Q: What is the target, and where does the binder sit on it?

A: It is a DUF1244 domain-containing protein from Erythrobacteraceae. The site is mostly helical, with a nonpolar patch bordered by charged side chains and loops. All structures and binding outcomes here are computed predictions, not measurements.

Q: Here is the target sequence: MTTNAPDALDQLDDAVAAEAFRRLVRHLRHRHDAQNIELMGLAGFCRNCLADWIRDAGFEGDKLAARELIHGMPMDEWKSTRQAPATEEQLARMEASIAKNRVE

And the starting design, a 92-residue minibinder: GDDVDDLSDSEKREIIREIHRFFRIADWYLDNGDPLPAYPFNAEGASNLELYKIYLDKVEEILKRYANVDKRVKRDGKSLRKDLKKLIKENQ

How do they meet?

A: Binder helix 1 lies across target M40, L91, M94 and I98, while helix 3 faces target R55, D56 and K63. Each step mutates the parent, meaning the best design so far, and is compared with it.

Q: What does R21K/Y29E/R72E do?

A: It ranks far worse. In the parent, binder R21 rests against target I98 and A99, binder Y29 hydrogen-bonds to target E95, and binder R72 forms a salt bridge with target D56. The variant cannot be placed reliably, so its contacts are unknown. The new glutamates may be repelled by E95 and D56, but no single mutation can be blamed.

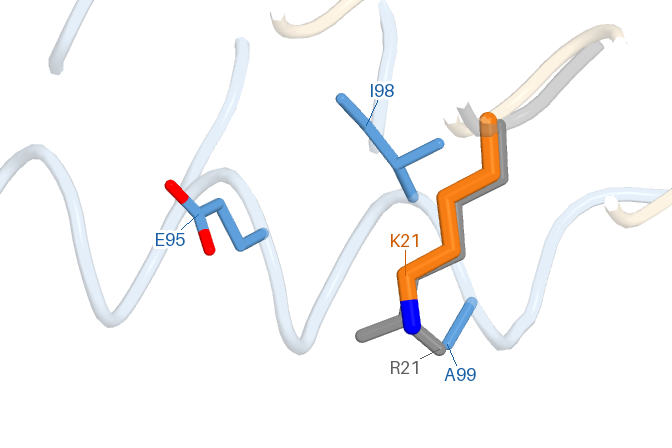
R21K overlaid on the parent's pose near target E95, I98 and A99, with the old side chain gray, the new one orange and target residues blue. In every panel, a dashed line is a polar contact in that particular model; the discussion ignores those that don't recur across predictions.

Q: And Y29L alone?

A: Predicted affinity falls. Leucine lacks both the ring that lies against target L91 and the hydroxyl that bonds to target E95. Either loss could matter, though the variant's binding mode is too uncertain to show what leucine does instead.

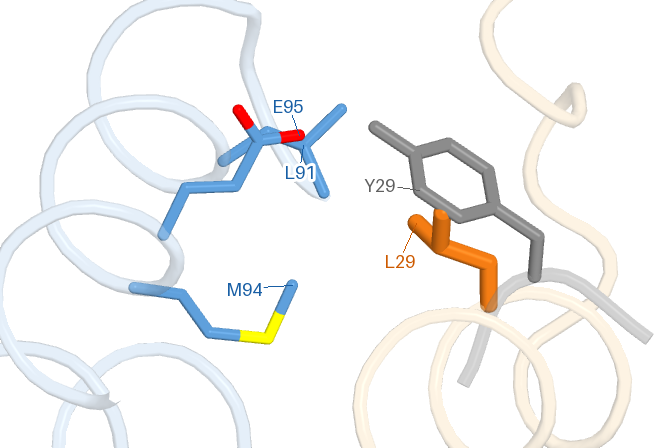
Y29L beside target L91, M94 and E95.

Q: How does D27Y fare, also in helix 1?

A: It is predicted to destabilize the complex. The aspartate pairs with target K63 and R67, whereas tyrosine only leans on K63. Binder S79 and D83 also lose their bonds to K63, and binder D31 its salt bridge to target K79. A negative charge here seems to organize this positive patch.

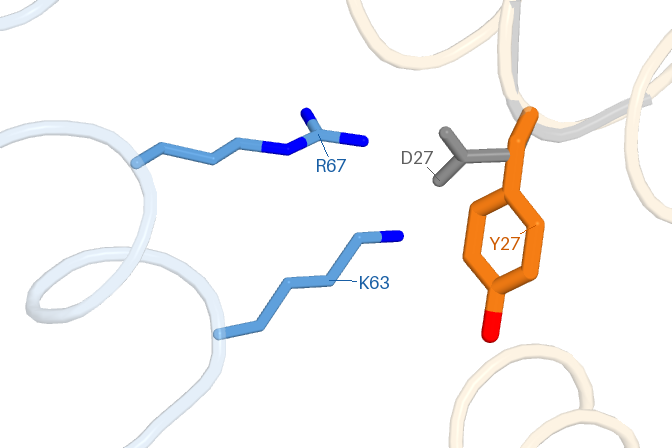
D27Y with target K63 and R67.

Q: What about R75Y in helix 3?

A: The ranking is about the same, so the parent stays. Arginine forms a salt bridge with target D56 but sits near the like charge of target R55, while tyrosine makes no lasting contact. Losing an attraction and a repulsion together may even out.

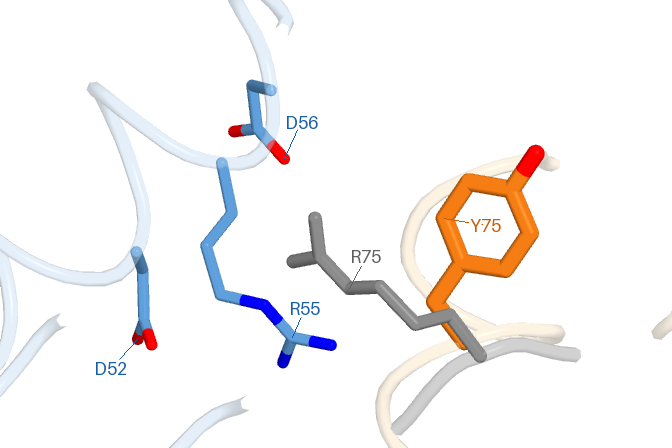
R75Y near target D52, R55 and D56.

Q: What happens with D31E, back in helix 1?

A: Predicted affinity holds level, and the mutation is not kept. Glutamate retains the salt bridges to target R67 and K79 and the backbone hydrogen bond to K79. Its extra length adds some packing against K79, to no evident benefit.

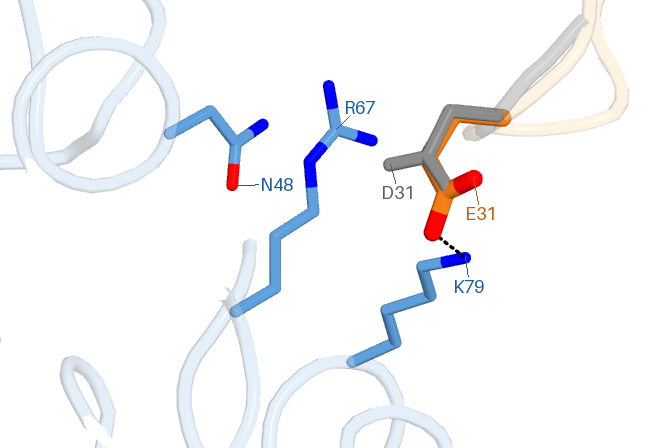
D31E among target N48, R67 and K79.

Q: And W28T, in the same helix?

A: The modelled interface improves, and this becomes the parent. Tryptophan spreads over target N36, I37, M40, L91 and M94, while threonine reaches only M94. However, binder Y29 now meets target M94, binder D31 hydrogen-bonds to target N48, and binder N32 trades its bond to target Q83 for contact with A86. Binder S79 loses its hydrogen bond to target K63. Perhaps the bulky indole keeps its neighbors from settling against the target.

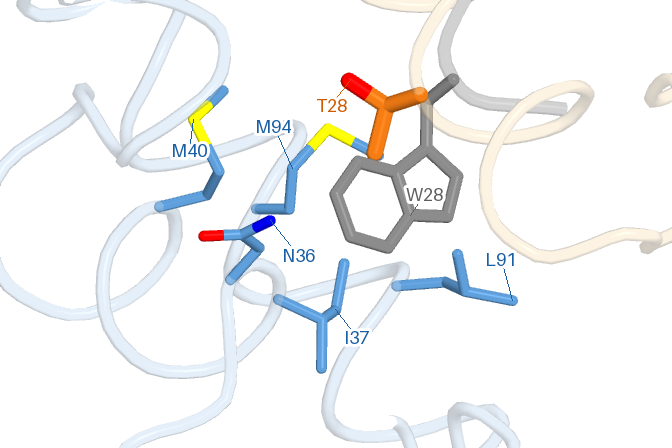
W28T with target N36, I37, M40, L91 and M94.

Q: What does N32Q do, one turn along?

A: Predicted affinity rises, and Q32 is carried forward. Both amides lie against target A86, so the contacts do not explain the gain. Glutamine's longer reach may simply allow a more comfortable fit.

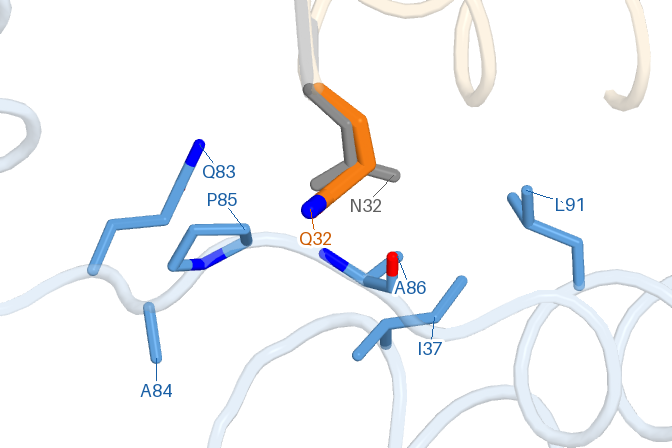
N32Q near target I37, Q83, A86 and L91.

Q: How does T28Y/Q32I/R72Y compare?

A: Predicted affinity decreases sharply. Binder Y28 covers the surface that tryptophan did and bonds to the backbone of target I37, while binder I32 only grazes target Q83, A86 and L91. In helix 3, Y72 touches target D56 but lacks arginine's salt bridge to it and hydrogen bond to the target E104 backbone. Binder Y29 also loses packing against target M94 and E95. That fits the idea that bulk at 28 displaces neighbors, although the three mutations cannot be separated.

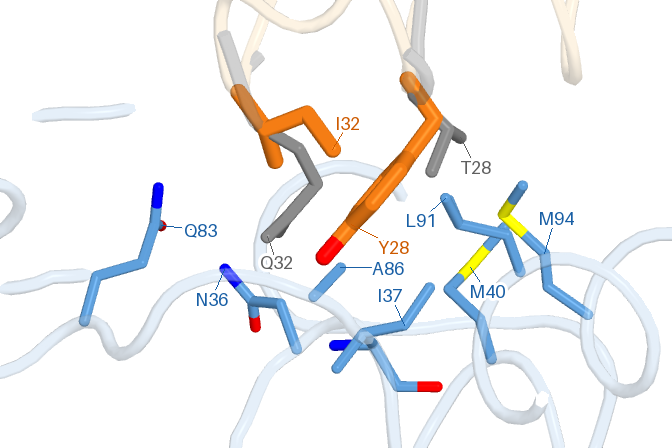
T28Y and Q32I with target N36, I37, M40, Q83, A86, L91 and M94.

Q: What about R21F, earlier in helix 1?

A: It ranks alongside the parent, so R21 stays. Phenylalanine keeps contact with target I98 and A99 and adds R102, but cannot make arginine's hydrogen bonds to the A99 and N101 backbone. Among other shifts, binder E18 gains a salt bridge to target R102 and binder R17 leaves target V103. The gains and losses appear to balance.

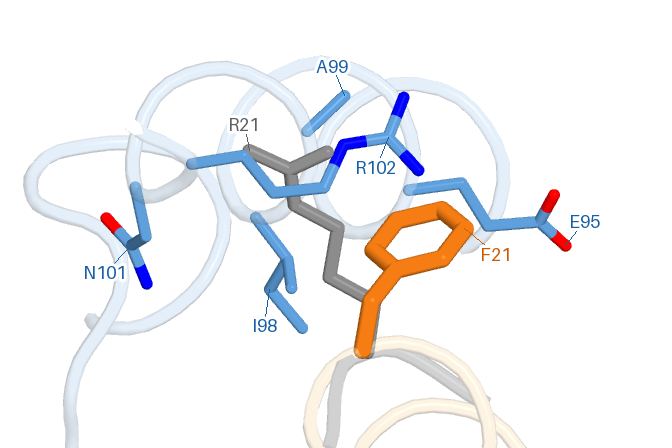
R21F beside target I98, A99, N101 and R102.

Q: And D31A?

A: Predicted affinity is essentially unchanged, and the parent keeps D31. Aspartate bonds to target N48 and pairs with R67 and K79, all of which alanine scarcely reaches. Since glutamate also makes little difference here, these salt bridges may do little more than repay the cost of stripping water from the charges.

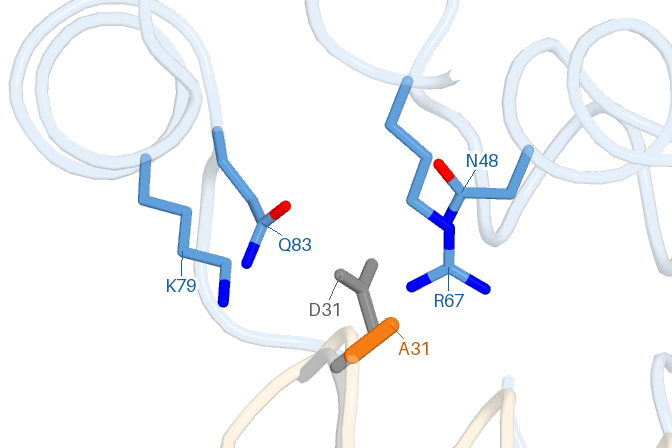
D31A among target N48, R67, K79 and Q83.

Q: What is the effect of Y29F?

A: The modelled interface deteriorates. The ring still lies against target L91 and M94, but both the hydrogen bond and the packing with target E95 disappear. Because only the hydroxyl is removed, its bond to E95 probably matters, consistent with the result for leucine.

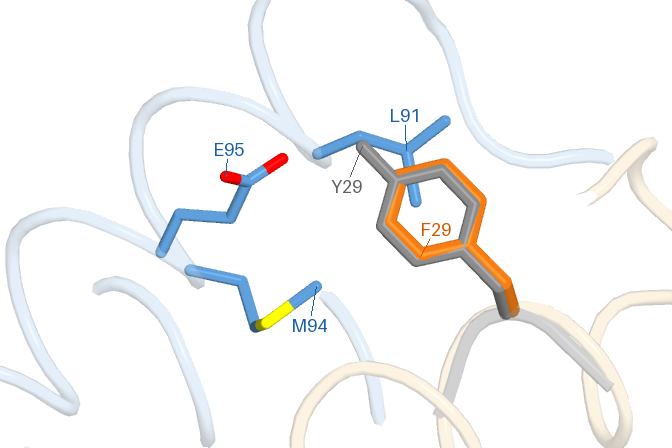
Y29F with target L91, M94 and E95.

Q: How does S79D fare in helix 3?

A: It is predicted to stabilize the complex and joins the parent. Serine merely rests against target K63. Aspartate keeps that contact and adds a salt bridge to target R55, suggesting that an acid suits the space between these basic residues.

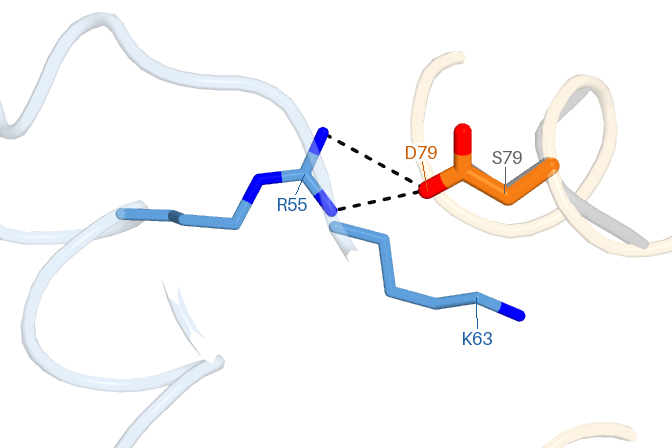
S79D near target R55 and K63.

Q: And D79I at that same position?

A: That ranks far worse. Isoleucine still touches target K63, but the salt bridge to R55 is gone. A branched, nonpolar side chain is probably a poor neighbor for these charges.

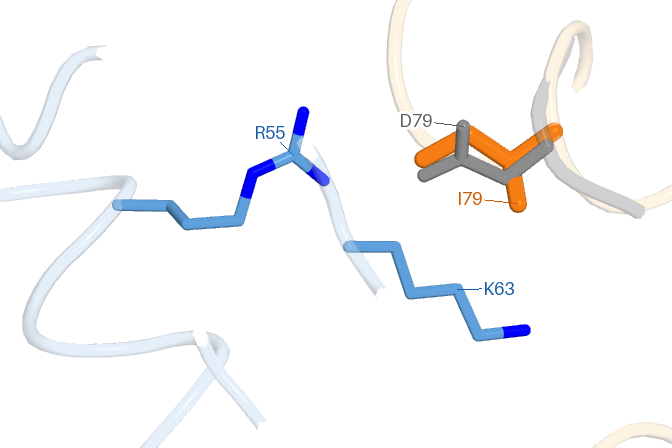
D79I beside target R55 and K63.

Q: What comes of R24L/D34A/Y39H?

A: Predicted affinity increases, and all three are carried forward. In helix 1, L24 keeps arginine's contacts with target M40, C49 and I98, giving up a salt bridge to D52 but also escaping the like charge of R67. In the binder's loop, position 34 only skims the target before and after, and H39 preserves tyrosine's hydrogen bond to target E95 with less packing. Binder I25 also gains contact with target M94. Leucine plausibly suits its nonpolar surroundings, but the credit belongs to the set.

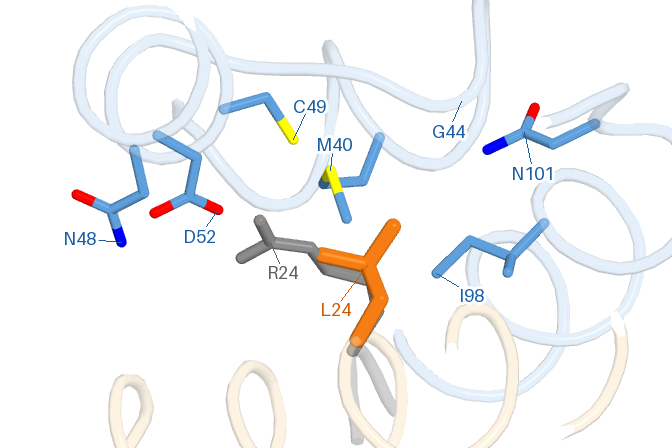
R24L among target M40, C49, D52 and I98.

Q: What does D79Y do on this parent?

A: It ranks worse. Tyrosine lies against target K63 without replacing the salt bridge to R55, and binder D83 loses its pairing with K63. Serine, isoleucine and tyrosine all trail aspartate, which points to charge as the useful feature.

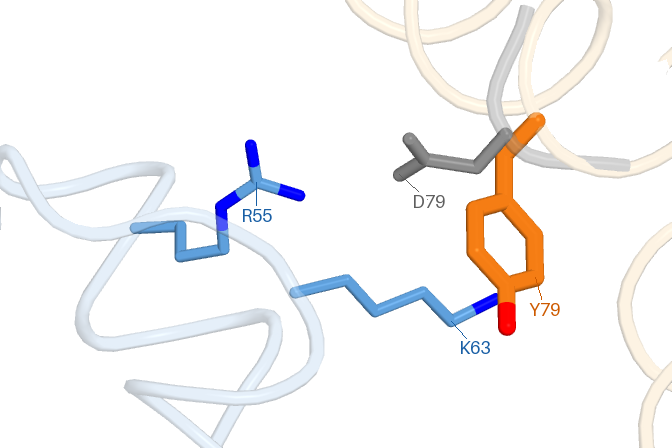
D79Y with target R55 and K63.

Q: How about A34Q in the loop?

A: The ranking hardly moves, so A34 remains. Alanine just brushes target L91, whereas glutamine sits against it and hydrogen-bonds to the target A86 backbone. Binder R17 meanwhile loses contact with target V103. Holding a flexible side chain still may cost about what the new contacts return.

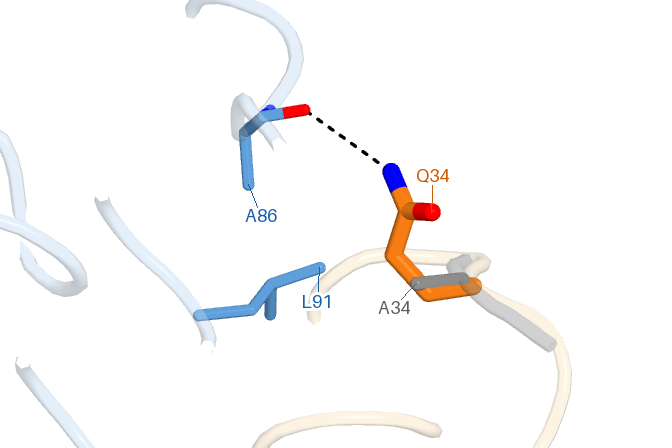
A34Q near target A86 and L91.

Q: And H20F in helix 1?

A: Predicted affinity stays much the same, and H20 is retained. Either ring rests on target V103. Binder R17 loses its contact with V103 and binder R72 its salt bridge to target D56, which suggests that neither is essential here.

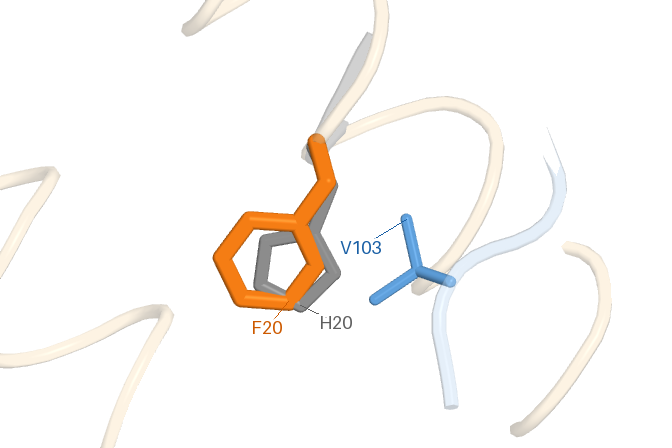
H20F beside target V103.

Q: Which design ranks best overall?

A: The one carrying R24L/W28T/N32Q/D34A/Y39H/S79D. It ranks far better than the start, and its interface is modelled with confidence.

Its sequence is: GDDVDDLSDSEKREIIREIHRFFLIADTYLDQGAPLPAHPFNAEGASNLELYKIYLDKVEEILKRYANVDKRVKRDGKDLRKDLKKLIKENQ

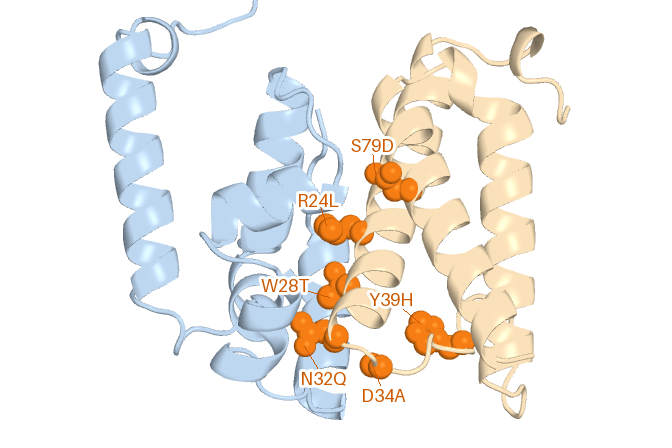
The whole final complex, with the target pale blue, the binder pale orange and side chains that differ from the start as orange spheres.

Q: So what does this target want from a binder?

A: The predictions favor a helix 1 that fits the nonpolar patch without excess bulk: a small threonine at 28 against target M94, glutamine at 32 by target A86, and tyrosine at 29, with its ring on target L91 and M94 and its hydroxyl bonded to E95. Leucine at 24, against target M40, C49 and I98, is favored together with binder A34 and H39.

They also favor acids facing the target's basic residues, with aspartate at 27 for K63 and R67 and aspartate at 79 for R55. Binder positions 20, 21, 31, 34 and 75 tolerate the single substitutions tried, so a visible contact is not always a valuable one. The predictions argue against uncharged replacements at 27 or 79, removing the hydroxyl at 29, and tryptophan, or probably any large ring, at 28.